# A nanobody against a YdeI/OmpD-associated family protein

An aspartate at the end of a helix marks the site studied here, presenting a negative charge beside a largely nonpolar surface. It belongs to the target, a YdeI/OmpD-associated family protein or possibly one domain of it, and the binder is a 118-residue nanobody. All structures and outcomes below are computational predictions, unconfirmed by experiment.

Target sequence: MKAYIHEAIEVEKAGLKVDVNKNIELNIPEELQKKFDEIPALKTAFEALTPGRQRAYTLYFSQAKQSKTRESRVEKYVQKILDGKGLKD

Starting nanobody: EVQLQASGGGLVQPGGSLRLSCAASGITVSDYAMSWYRQAPGKQREVVATISRNGRTNYQDSVEGRFTISRDMAKNTVYLQMNSLKPEDTAVYFCNAITSDGRILLYWGQGTQVTVSS

Residues are numbered sequentially along each chain, without an antibody numbering scheme. In the starting complex, the target's D83 forms a salt bridge with R53 of the binder's CDR2. CDR1 touches the target's L82, CDR3 lies against I39, V78, Q79 and L82, and the framework covers P40 and A41. Each mutant is made from, and compared with, the best design so far, called the working design.

## 1. S52R/R56Y/I104T

If S52R/R56Y/I104T is tested, it should come out far behind the working design. The binder's S52 and R56 originally graze the target around D83, while I104 rests on the target's I39. The mutant has no reliable pose. Crowding at 52 or lost nonpolar contact at 104 could be responsible, but the replacements cannot be judged separately.

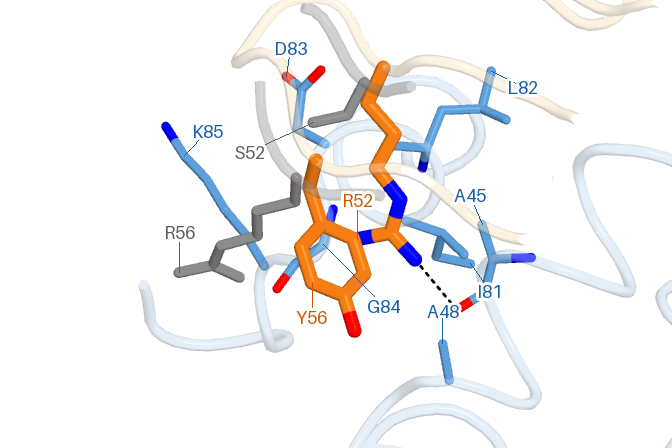
S52R and R56Y near the target's L82, D83 and G84, with old side chains gray, new ones orange and target residues blue. Each close-up shows one of several predicted models, with close polar atoms joined by dashes; the text goes by what most predictions agree on, which may be fewer bonds.

## 2. L106E

With L106E, predicted binding is greatly enhanced. Neither leucine nor glutamate at this CDR3 position makes steady contact with the target, so contacts do not explain the gain. An effect on loop conformation or overall charge is possible. The replacement is carried forward.

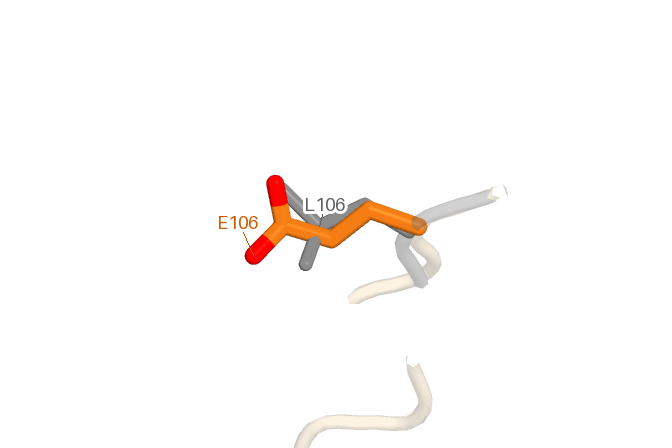
L106E, with no target residue close enough to be drawn.

## 3. A33F

The A33F variant is predicted to associate more readily than the working design. In CDR1, alanine reaches only the target's L82, whereas phenylalanine also covers A41 and A45. The small target alanines plausibly leave room for a broad ring to bury nonpolar surface. The binder's Y37 gains packing against A41, although its I98 loses I39. F33 is retained.

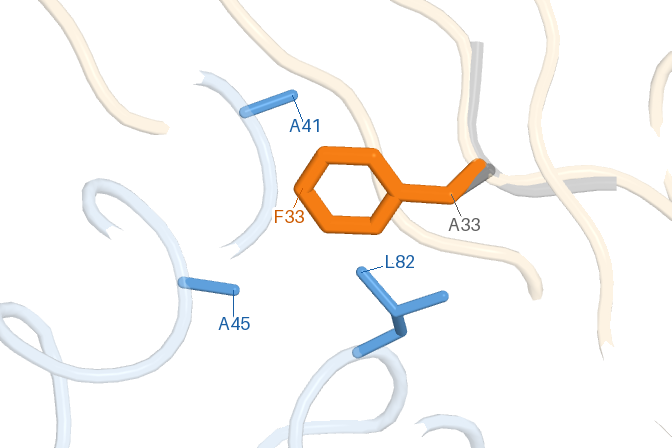
A33F beside the target's A41, A45 and L82.

## 4. S100Y

S100Y should fall far behind the working design. In CDR3, serine sits against the target's V78 and Q79 and hydrogen-bonds to Q79 through its backbone. Tyrosine keeps the Q79 contacts but trades V78 for E75, suggesting that the ring is too large for the snug position. The binder's Y37 also loses its packing on A41, and its R56 approaches the target's like-charged R53.

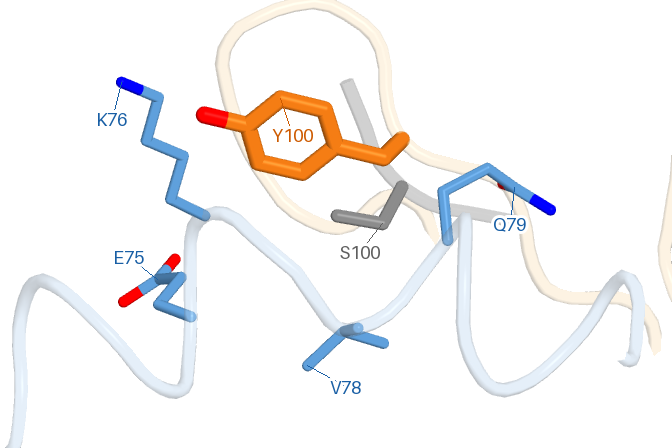
S100Y beside the target's E75, V78 and Q79.

## 5. Y59A

Y59A leaves predicted binding essentially preserved. Neither side chain at this CDR2 position touches the target steadily, and the accompanying loss of contact between the binder's I98 and the target's L82 has no evident cost. The working design keeps Y59.

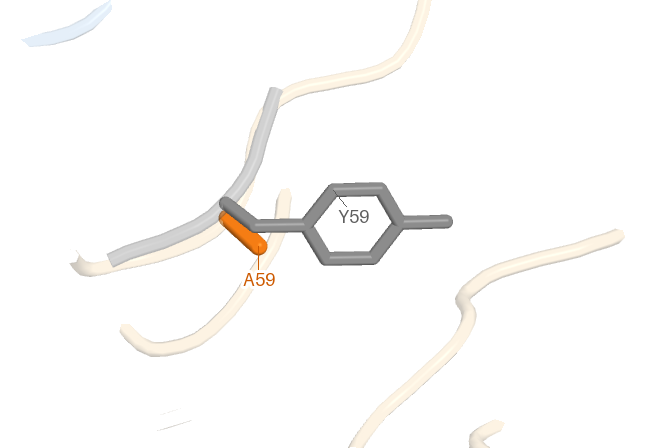
Y59A, with no target residue within drawing range.

## 6. R56N

The R56N variant is expected to associate about as readily as the working design. This CDR2 arginine hydrogen-bonds to the backbone of the target's D83, while the shorter asparagine makes no lasting contact. The binder's I98 again loses L82. The arginine's bond appears dispensable, but the replacement offers no gain and is not adopted.

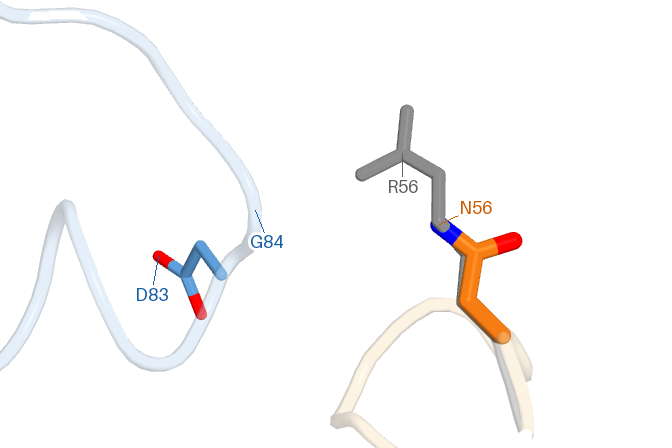
R56N near the target's D83 and G84.

## 7. F33L

If tested, F33L should finish well behind the working design, by a large margin. Leucine keeps the target's A45 and picks up G84, but gives up A41 and L82 as the pose shifts. The binder's Y37 and I104 lose packing on A41 and V78 respectively, and its R56 nears the target's R53. Hydrophobicity alone seems insufficient to reproduce the ring's fit.

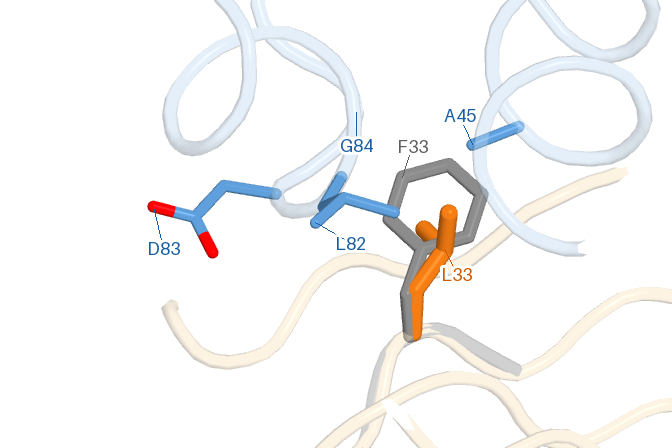
F33L near the target's A45, L82, D83 and G84, with the old binder laid onto the new pose.

## 8. S52Y/R56S/G102P

With S52Y/R56S/G102P, computed binding is greatly diminished. The nanobody adopts a different pose, in which Y52 packs against the target's L59 and Q63 and hydrogen-bonds to the L59 backbone. The binder's S56 bonds to Q63 in place of D83, and position 102 moves from grazing E75 to grazing K88 and D89. Bulk at 52 or a stiffened CDR3 may disfavor the original pose, though neither is isolated.

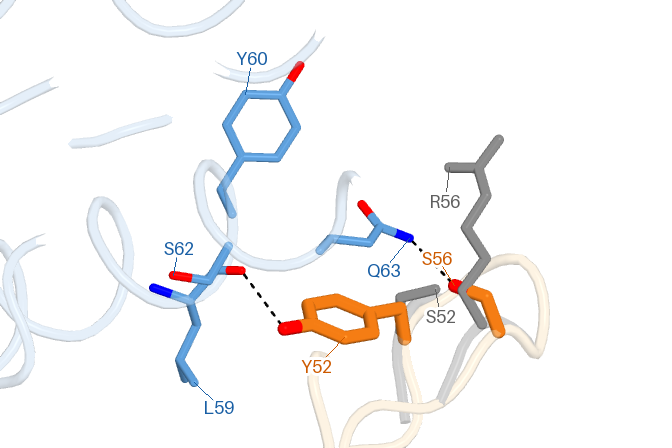
S52Y and R56S near the target's L59, Y60 and Q63, with the old binder laid onto the new pose.

## 9. F33I

The F33I variant is predicted to associate far less readily than the working design. Phenylalanine's packing on the target's A41, A45 and L82 gives way to an uncertain placement of the whole binder. Together with F33L, this suggests that branched aliphatic side chains fit the patch less well than a flat ring.

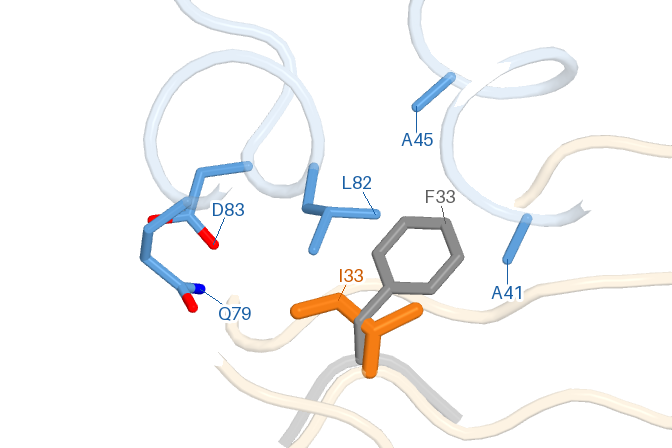
F33I beside the target's A41, A45 and L82.

## 10. N54S

N54S should come out level with the working design. At this stage the CDR2 asparagine only brushes the target's D83, and serine makes no steady contact, so there is apparently little to lose. N54 stays.

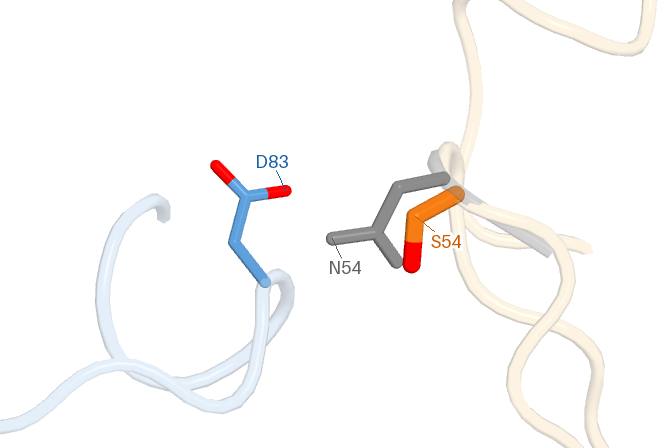
N54S near the target's D83.

## 11. S52N/I98L/S100A

With S52N/I98L/S100A, predicted binding is enhanced. Where serine only grazes the target's L82, N52 hydrogen-bonds to the backbone of L82 and D83, suiting a helix end where backbone groups are exposed. L98 keeps L82 and recovers I39, while A100 preserves serine's contacts with V78 and Q79. The binder's N54 now bonds to the D83 backbone, and its D101 adds packing and a backbone hydrogen bond to Q79. No replacement can be credited alone, and all three are carried forward.

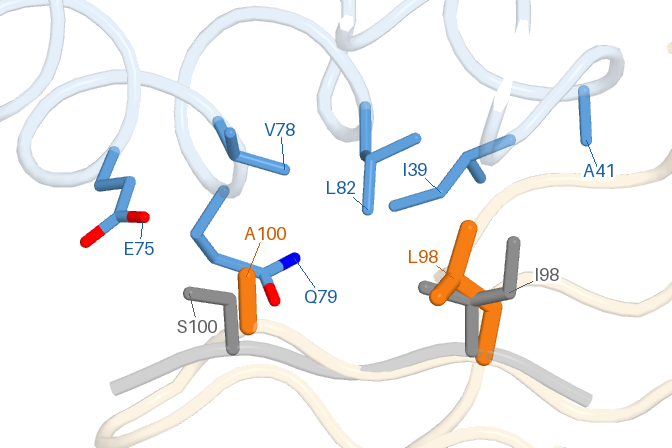
I98L and S100A beside the target's I39, V78, Q79 and L82.

## 12. N52G/N54K/L98E

The N52G/N54K/L98E variant is expected to associate far less readily than the working design, and it has no dependable pose. It removes both asparagine side chains that bond to the target backbone and puts a charge where leucine meets the target's I39 and L82. Burying glutamate there is probably costly, although its share of the loss is unknown.

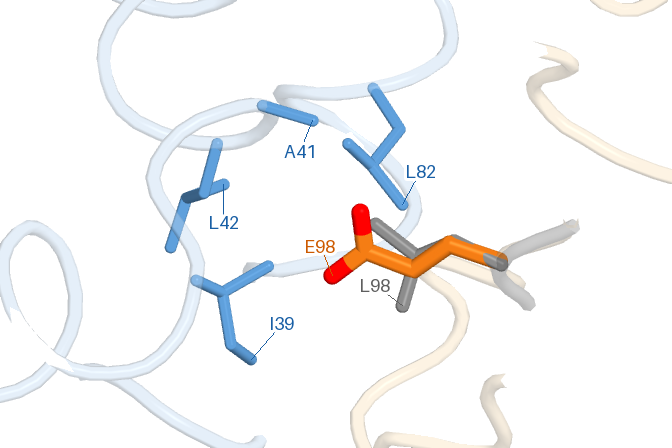
L98E near the target's I39 and L82, with the variant laid onto the earlier pose.

## 13. N52F/A100S/E106D

If N52F/A100S/E106D is tested, it should trail far behind the working design. Its placement is again unresolved. Serine at 100 is compatible with earlier complexes, and E106 only skims the target's I39. Suspicion therefore falls on F52, whose bulky ring cannot form asparagine's bonds to the L82 and D83 backbone, but this remains an inference.

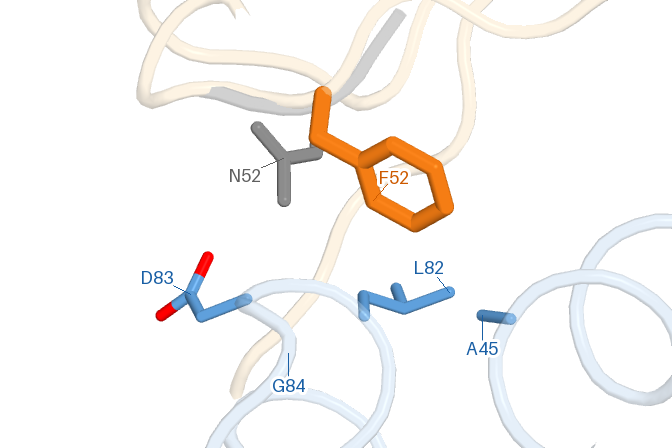
N52F near the target's L82, D83 and G84, with the variant laid onto the earlier pose.

## 14. N54S

N54S, in this newer background, leaves modelled binding preserved. Asparagine now has a hydrogen bond to the target's D83 backbone, which serine loses without evident penalty. That bond seems peripheral, and the working design is unchanged.

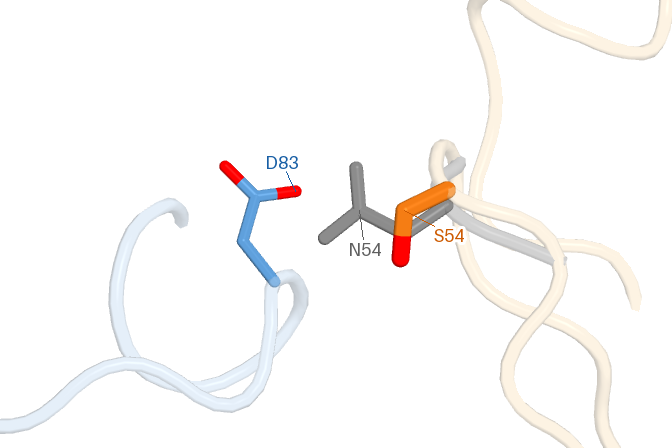
N54S in the newer background, near the target's D83.

## 15. N52D

The N52D variant is predicted to associate about as readily as the working design. Aspartate loses the hydrogen bonds to the target's L82 and D83 backbone, remaining in only light contact, and the binder's N54 loses its bond too. Compact size may thus matter more at 52 than hydrogen bonding. N52 is kept.

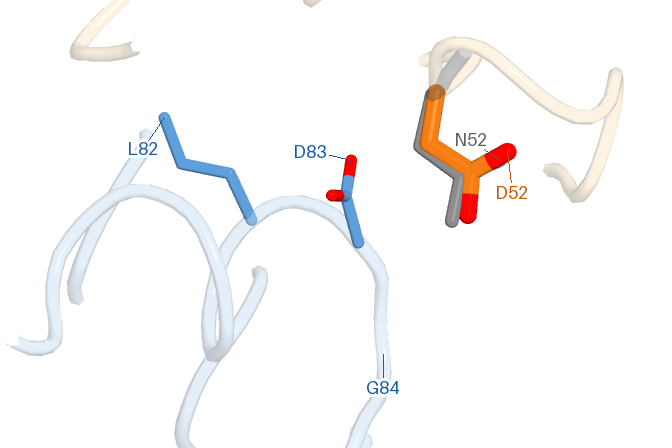
N52D beside the target's L82, D83 and G84.

## 16. R53H

R53H should land far behind the working design. The binder's arginine lies along the target's Q79 and forms the salt bridge with D83, whereas the histidine mutant has no trustworthy pose. Being shorter and mostly neutral, histidine probably supplies neither the reach nor the charge required.

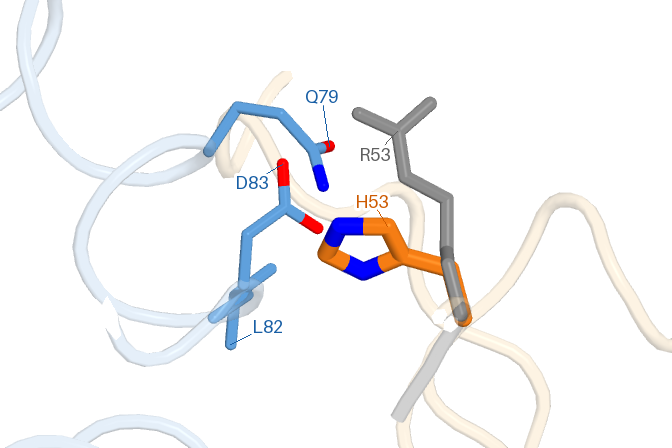
R53H near the target's Q79, L82 and D83, with the variant laid onto the earlier pose.

## What the target favors

The best design overall is mutant 11, which carries A33F/S52N/I98L/S100A/L106E. It has a confidently modelled interface and is predicted to bind far better than the starting nanobody.

Final nanobody: EVQLQASGGGLVQPGGSLRLSCAASGITVSDYFMSWYRQAPGKQREVVATINRNGRTNYQDSVEGRFTISRDMAKNTVYLQMNSLKPEDTAVYFCNALTADGRILEYWGQGTQVTVSS

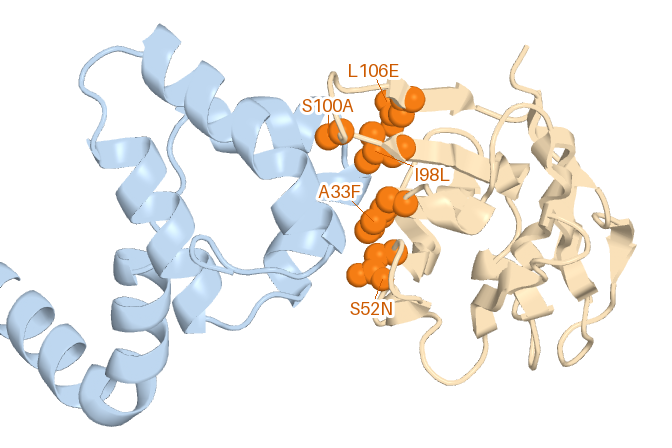
The whole final complex, with the target pale blue, the binder pale orange and side chains that differ from the start as orange spheres.

The predictions favor phenylalanine at binder position 33, spanning the target's A41, A45 and L82, and arginine at 53, paired with D83. In CDR3, they favor a small residue at 100 against V78 and Q79, and are consistent with a nonpolar one at 98 against I39 and L82. Glutamate is preferred to leucine at 106, for reasons the contacts leave open. The binder's Y37 and V47 cover P40 and A41, and its T99 bonds to Q79, although these are never varied.

Position 52 appears to suit a compact polar side chain, while 54, 56 and 59 tolerate the smaller residues tried singly. The predictions argue against leucine or isoleucine at 33, histidine at 53 and tyrosine at 100. Bulk at 52 and charge at 98 also look unfavorable, though that evidence comes only from combined replacements.